# Reading a Nanobody Interface: Changes Against a ParB/Sulfiredoxin Domain Protein

The target is a ParB/Sulfiredoxin domain-containing protein from Actinomycetes, possibly a single domain of it. The binder is a nanobody, numbered sequentially along the chain shown. Every structure and outcome here is computed; no affinity has been measured, so each verdict on binding is a prediction.

Target: MSADASAPDVSFEELVARMPPSVREVFPPDRWKIGKLWALELRTEPVEVADLVWMFDLPLWQLNGEPFRVTPRQVTETPMNFRDHYQRVMDADLDFPIHLVAYRGRLVVLDGVHRLLKAHFLRRRWIEGKIATAAQLQECVGP

Starting design: QVQLQESGGGLVQPGGSLRLSCAASGTISNDEGQGWYRQAPGKERELVASIANFYFTDYAESVEGRFTISRDNVKNTLYLQMNSLKPEDTAMYYCRDGISESWGQGTQVTVSS

The two are predicted to dock like this:
């Protein structure tokens, strides 16, 4: 049996193919690597939650293993229908800054949308974030 | 807080294989990254493999082609398949969930020549 793409090695191309246009349009298209993003030496700074809530309308979250099916707004409006995501929001630890990039005139959260939603639930004006420039994010692309 | 439990380590000969598991007490989601780290005696903990929502898997150069990270969203479990093991892979292995810096107890992998 050849290695099927069942979950463990969803290729970048396969993930992009599943990505709704609304998500694809707002994220940088490059294949940046999360481990490199986490390793960047970025200053932690406060970011206004209000500048980020537009992301709550994007279907960023999986449903039963299928990516791009659930919006953070759906979790907000009907949390009992999305108990796994709701619990993950409640488990989030706001002591750990989210990671963002400035892209097409706005800040885009690359890692930490559950933490962002928690900050929103707690009515926080600010969330701690690490903002990469486009050049810094490019350092996270490829080998 | 999410509690993590690693398992699947052991003693293996060079060239052997092991599969590590990371069970979480809370929901593991592919919306925020997860990863496997290792720490050899006297060395700093290093990232071995990571898996992110729509930006998929990534590996340290030393393990690329030999290790595979995966998730089972039904079982809420993160895996690391380790093939072609070498003595330098000997380390305590830990999983990480991106929503916290909490670590599990780890699982020891020993590759003896």

In the model, all three CDRs of the starting design meet the target. In CDR1, E32 forms a salt bridge with the target's R88, and D31 lies against W61. In CDR2, F54 sits between L15 and F68, F56 meets F12 and R31, and D58 forms a salt bridge with K33. In CDR3, D97 also pairs with R88, R96 rests on W38, I99 nestles among R88, D91 and A92, and E101 touches F96. Each design below changes the parent, meaning the best design so far.

## 1. D31→E, F54→L, D58→H

This design combines D31→E in CDR1 with F54→L and D58→H in CDR2. Together they are likely, relative to the parent, strongly detrimental to binding the target. The parent's residues touch W61, L15 and F68, and K33 respectively; the model cannot place their replacements reliably. One plausible factor is that histidine lacks aspartate's firm negative charge opposite K33. The parent is kept.

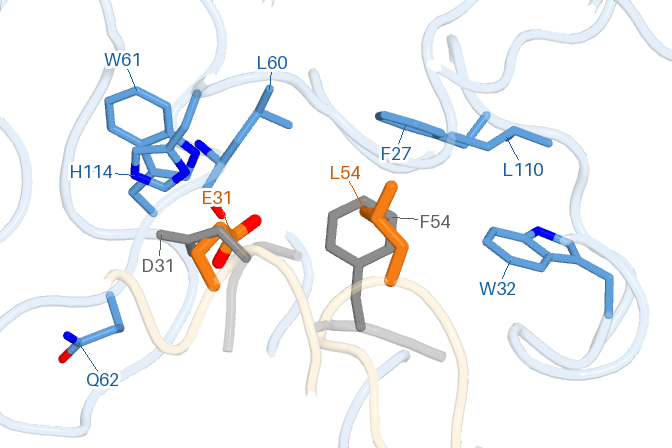
D31→E and F54→L near the target's W61, L60 and F27, with the variant laid onto the earlier design's pose; old side chains are gray, new ones orange and target residues blue. These views use one predicted model apiece and draw its polar contacts as dashes; the discussion ignores those that don't recur across predictions.

## 2. D58→L, D97→N, S100→N

Here D58→L in CDR2 joins D97→N and S100→N in CDR3. The combined change is predicted to hurt binding badly, and the parent stays. D58 and D97 hold salt bridges with the target's K33 and R88, while S100 only grazes D93 and F96. No dependable position emerges for the new residues. Leucine and asparagine carry no charge, so losing both ionic pairings probably contributes.

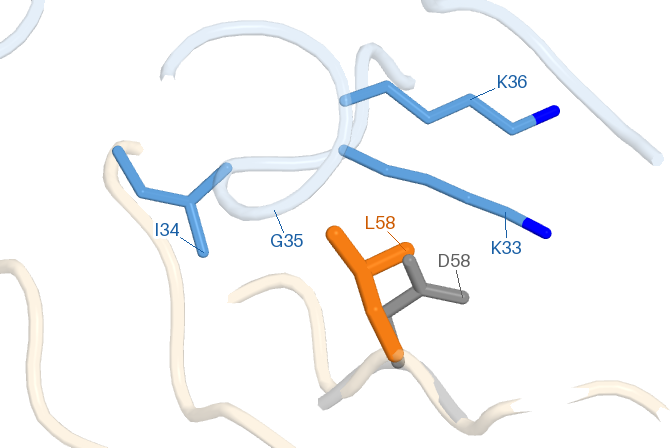
D58→L beside the target's K33, I34, G35 and K36, with the variant laid onto the earlier design's pose.

## 3. E32→T, F56→V, G98→A

The changes are E32→T in CDR1, F56→V in CDR2 and G98→A in CDR3. There is reason to expect that they make binding to the target much weaker. The parent's E32 pairs with R88 and touches H114, F56 lies against F12 and R31, and the backbone of G98 hydrogen-bonds to R115. The variant's arrangement is uncertain. Threonine cannot replace glutamate's charge beside R88, which may be part of the cost. The parent is unchanged.

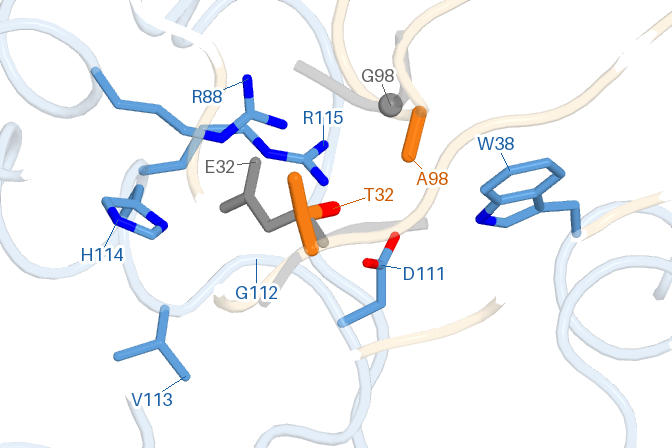
E32→T and G98→A near the target's R88, H114 and R115, with the variant laid onto the earlier design's pose.

## 4. D31→E, N53→V, D97→L

D31→E returns in CDR1, now with N53→V in CDR2 and D97→L in CDR3. This combination is likely, relative to the parent, detrimental to binding the target. D31 touches W61 and D97 pairs with R88, whereas N53 has no steady contact to lose. The new side chains cannot be located with confidence. Uncharged leucine cannot sustain the pairing with R88, a likely contributor. The parent remains.

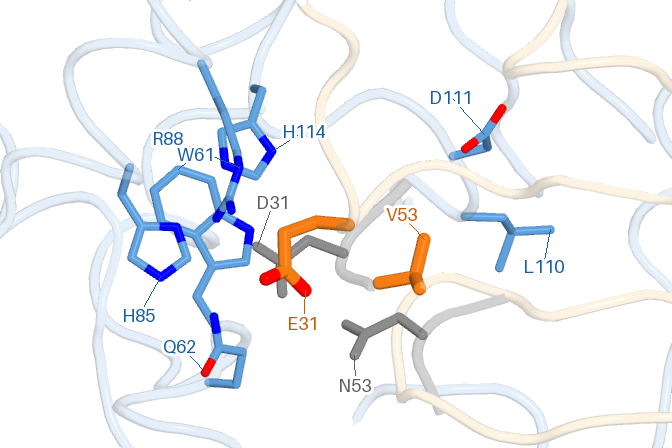
D31→E and N53→V near the target's W61, Q62, R88 and L110.

## 5. N53→V, F54→S, E101→R

N53→V and F54→S alter CDR2, and E101→R alters CDR3. The change is predicted to hurt binding severely, leaving the parent in place. F54 sits against the target's L15 and F68, and E101 against F96; N53 contributes no steady contact. The replacements have no trustworthy modelled position. Serine is small and polar, so it probably fills this hydrophobic spot poorly.

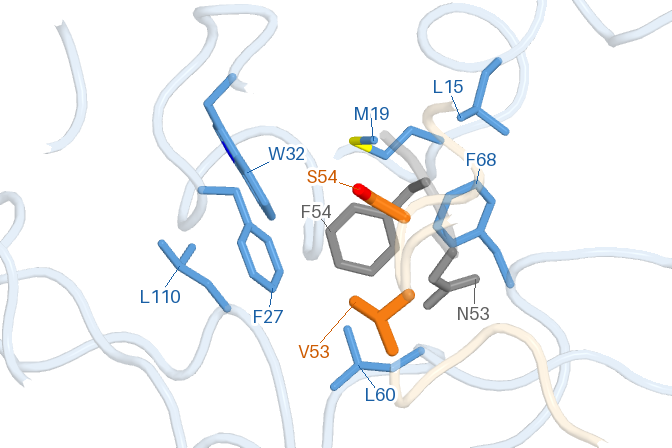
F54→S and N53→V near the target's L15, F68, F27 and L110.

## 6. Y55→R, R96→H, D97→N

Y55→R is in CDR2; R96→H and D97→N are in CDR3. There is reason to expect that this set makes binding to the target weaker. Y55 only brushes L15, but R96 rests on W38 and D97 pairs with R88. The model leaves the variant's contacts unresolved. Asparagine's lack of charge again offers a reasonable partial explanation. The parent carries on.

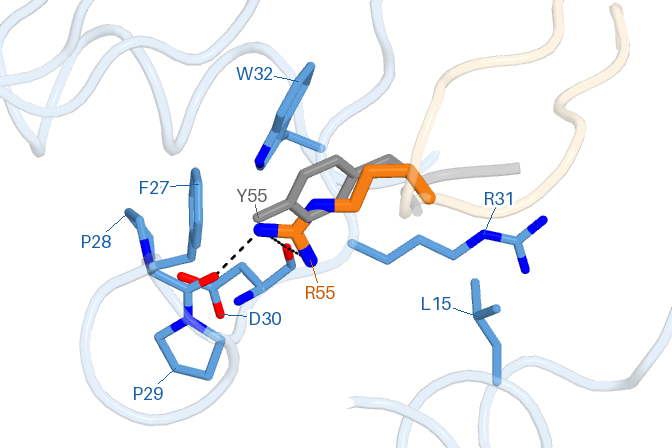
Y55→R near the target's L15, P28, P29 and R31.

## 7. E32→D, Y55→G, S100→T

E32→D is in CDR1, Y55→G in CDR2 and S100→T in CDR3. Together they are likely, relative to the parent, beneficial for binding the target. D32 keeps the salt bridge with R88 and now lies against it, though its charge also comes near the target's D111. G55 gives up only a marginal touch on L15, while T100 gains a hydrogen bond to D93. That added polar contact may help, but the three effects are not separated. All three changes enter the new parent.

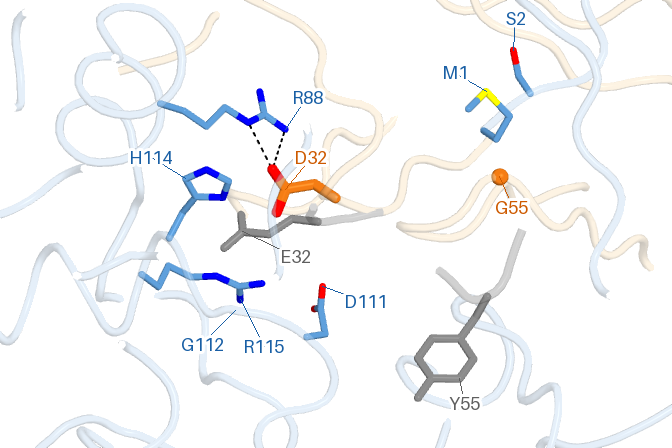
E32→D and Y55→G near the target's R88, D111, G112 and H114.

## 8. D32→E, G35→A, D58→Y

D32→E reverses a CDR1 residue of the parent, G35→A alters the end of CDR1, and D58→Y alters CDR2. The change is predicted to hurt binding badly. D32 pairs with R88, G35 makes slight contact with W38, and D58 pairs with K33. None of the replacements settles into a reliable position. Tyrosine cannot supply aspartate's charge opposite K33, a probable part of the loss. The parent stands.

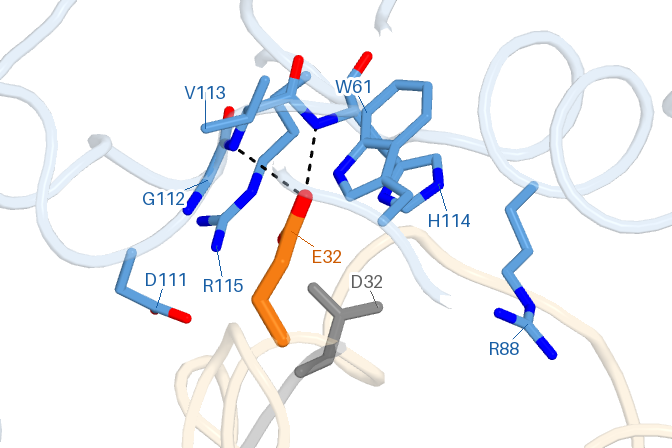
D32→E near the target's R88, D111, G112 and R115.

## 9. D32→E, Q34→A, R96→F

D32→E and Q34→A are in CDR1, R96→F in CDR3. There is reason to expect that they make binding to the target weaker. This time the contacts are visible: E32 leaves R88 for a salt bridge with R115 and lies against G112. A34 keeps only a faint touch on W38, and F96 of the binder keeps W38 but loses the target's own F96. The pose shifts, and V2, T27 and D31 lose contacts with D91, R88 and Q62. Those wider losses probably outweigh the new ionic pair. The parent is retained.

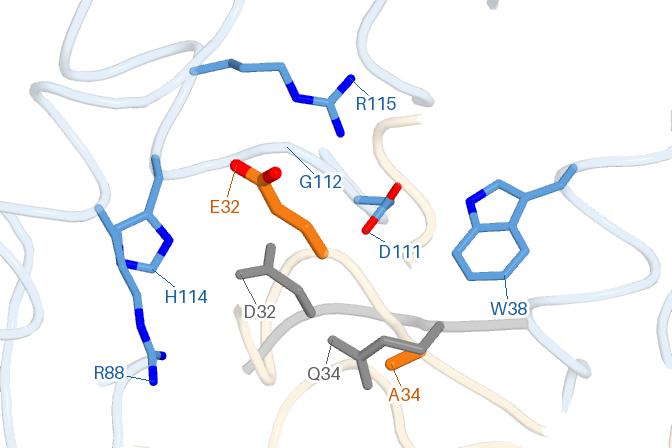
D32→E and Q34→A near the target's W38, R88, G112 and R115.

## 10. N53→F, G98→Y, E101→G

N53→F is in CDR2; G98→Y and E101→G are in CDR3. The set is likely, relative to the parent, strongly detrimental to binding the target. In the parent, the N53 side chain hydrogen-bonds to the backbone of L110, the G98 backbone bonds to R115, and E101 touches F96. The variant's interface is not reliably defined. Tyrosine is far bulkier than glycine and may not fit at 98. No change is carried forward.

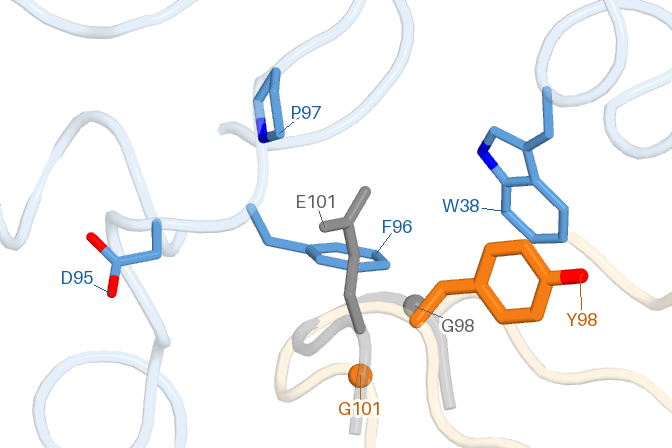
G98→Y and E101→G near the target's W38, D95, F96 and P97.

## 11. F54→M, D58→E, R96→N

F54→M and D58→E alter CDR2, and R96→N alters CDR3. The change is predicted to hurt binding severely. It affects contacts with L15 and F68, the salt bridge with K33, and R96's contacts with W38 and F96. The new placements remain uncertain. Glutamate preserves the charge at 58, so charge loss there cannot be the reason; asparagine's shorter side chain at 96 may reach the aromatics less well. The parent holds.

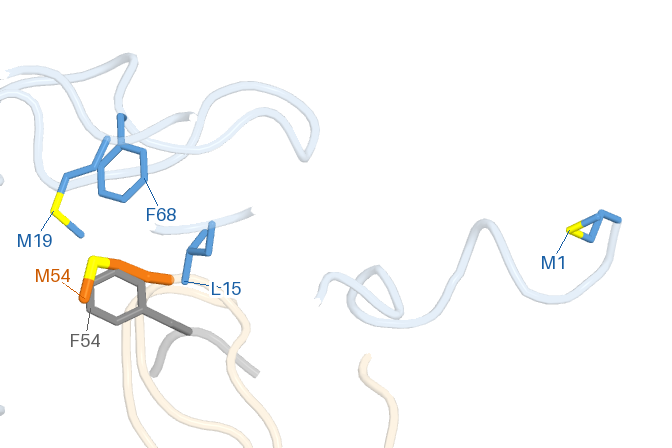
F54→M near the target's M1, L15, M19 and F68.

## 12. F54→Q, I99→K

F54→Q is in CDR2 and I99→K in CDR3. There is reason to expect that the pair makes binding to the target much weaker. F54 occupies the L15 and F68 patch; I99 lies among R88, D91 and A92, with a backbone-to-backbone hydrogen bond to D93. The model gives no settled arrangement for either replacement. Glutamine's polar side chain is probably a poor substitute for phenylalanine's ring. The parent persists.

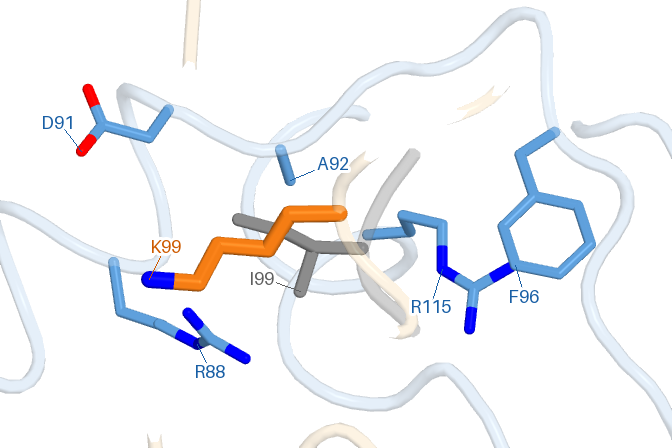
I99→K near the target's R88, D91, A92 and F96, with the variant laid onto the earlier design's pose.

## 13. N53→F, F56→L

Both changes, N53→F and F56→L, fall in CDR2. They are likely, relative to the parent, beneficial for binding the target. N53 trades its hydrogen bond to L110's backbone for F53's contact with L15. L56 keeps F12 and L15 but releases R31. Elsewhere, F54 gains P67 and D72 gains A5, while D32 no longer lies against R88. Phenylalanine's greater hydrophobic surface plausibly helps at 53, though the two changes are not isolated. Both join the parent.

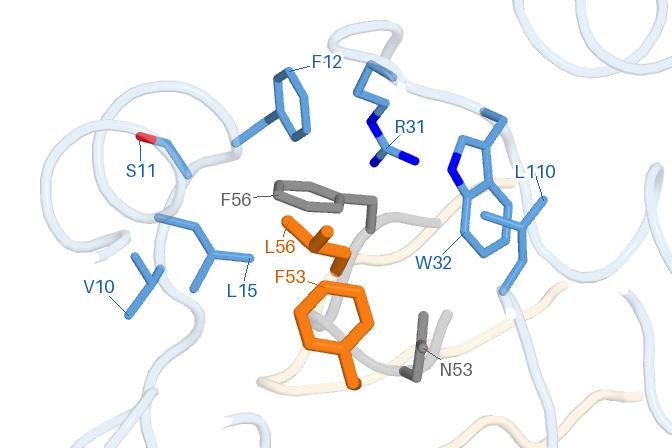
F56→L and N53→F near the target's F12, L15, R31 and L110.

## 14. I28→L, N30→D, D31→I

All three changes, I28→L, N30→D and D31→I, are in CDR1. Together they are predicted to help binding. D30 takes over D31's former contacts with W61 and Q62, including the hydrogen bond to Q62's backbone. I31 turns to F27 and V113, while L28 still only skims R88. The pose shifts: S25 gains contacts with R88 and D91, but S29 loses R88, D32 loses its salt bridge, and F54 loses P67. Isoleucine's hydrophobic side chain probably suits its new neighbors. All three changes enter the parent.

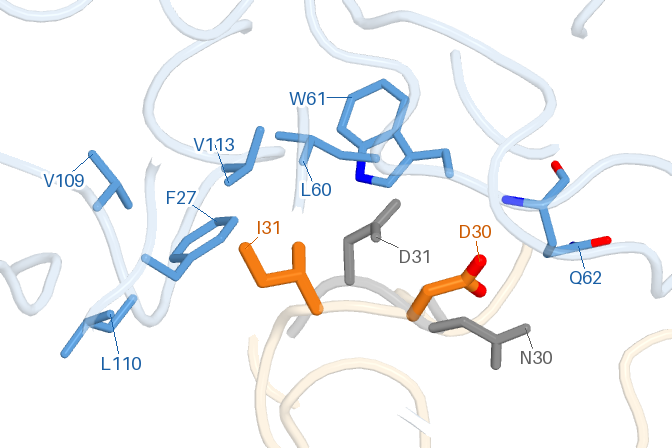
D31→I and N30→D near the target's F27, W61, Q62 and V113, with the old binder laid onto the new pose.

## 15. S29→N, L56→F

S29→N is in CDR1, and L56→F restores the starting residue in CDR2. There is reason to expect that this pair makes binding to the target much weaker. N29 gains a hydrogen bond to H114, while F56 keeps F12 and R31 but loses L15. The pose shifts and S25 loses its contacts with R88 and D91. Those losses may outweigh the gain at H114, although the contacts do not show which change is responsible. The parent is unchanged.

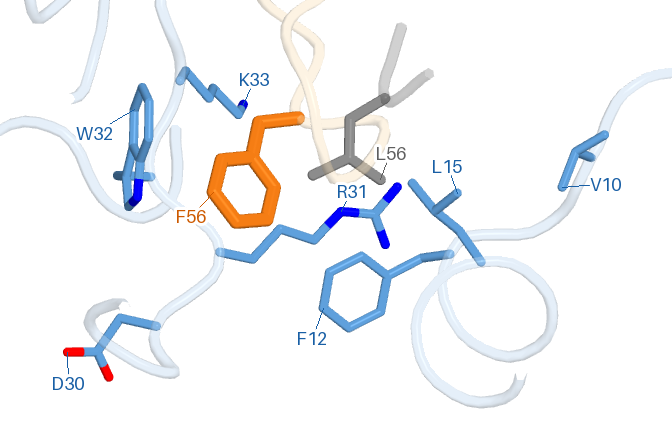
L56→F near the target's F12, L15, R31 and K33.

## The final design

The best design overall is the fourteenth, predicted to bind far more strongly than the start. It carries L28, D30, I31, D32, F53, G55, L56 and T100.

Final design: QVQLQESGGGLVQPGGSLRLSCAASGTLSDIDGQGWYRQAPGKERELVASIAFFGLTDYAESVEGRFTISRDNVKNTLYLQMNSLKPEDTAMYYCRDGITESWGQGTQVTVSS

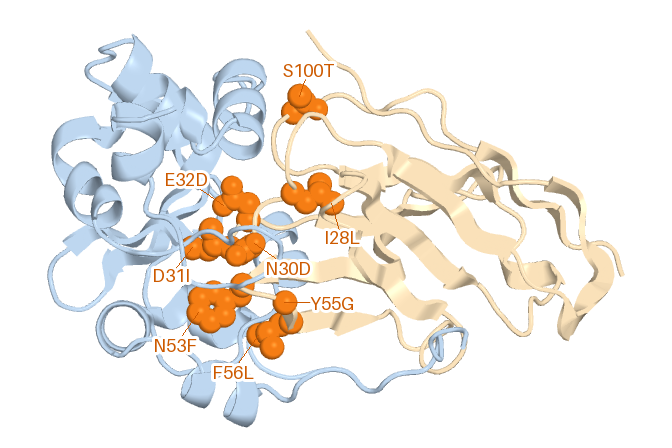
The whole final complex, with the target pale blue, the binder pale orange and the side chains that differ from the start shown as orange spheres.

## What this target wants from a binder

The predictions favor a hydrophobic CDR2 tip. F54 meets L15, F68 and their neighbors, and every design replacing it scores as weaker, always alongside other changes. F53 and L56 extend this surface in the final design. F53 appears in both a losing and a winning combination, so its benefit depends on its company or remains unproven.

Negative charge suits the basic patches. D97 pairs with R88, and D58 with K33 and R31; keeping both aspartates is the cautious choice, since even glutamate at 58 appears in a losing design. In CDR1, the final model favors aspartate at 30 near W61 and Q62, a hydrophobic residue at 31 near F27 and V113, and aspartate at 32, which now hydrogen-bonds to the backbone of G112 and V113.

In CDR3, the predictions favor keeping R96 against W38 and F96, compact G98 beside R115, hydrophobic I99 near R88, D91 and A92, and E101 against F96. T100 suits the D93 contact. What to avoid is polar or shortened side chains at 54, uncharged ones at 58 and 97, and bulk at 98. Because every design combines changes, these remain guides rather than isolated effects.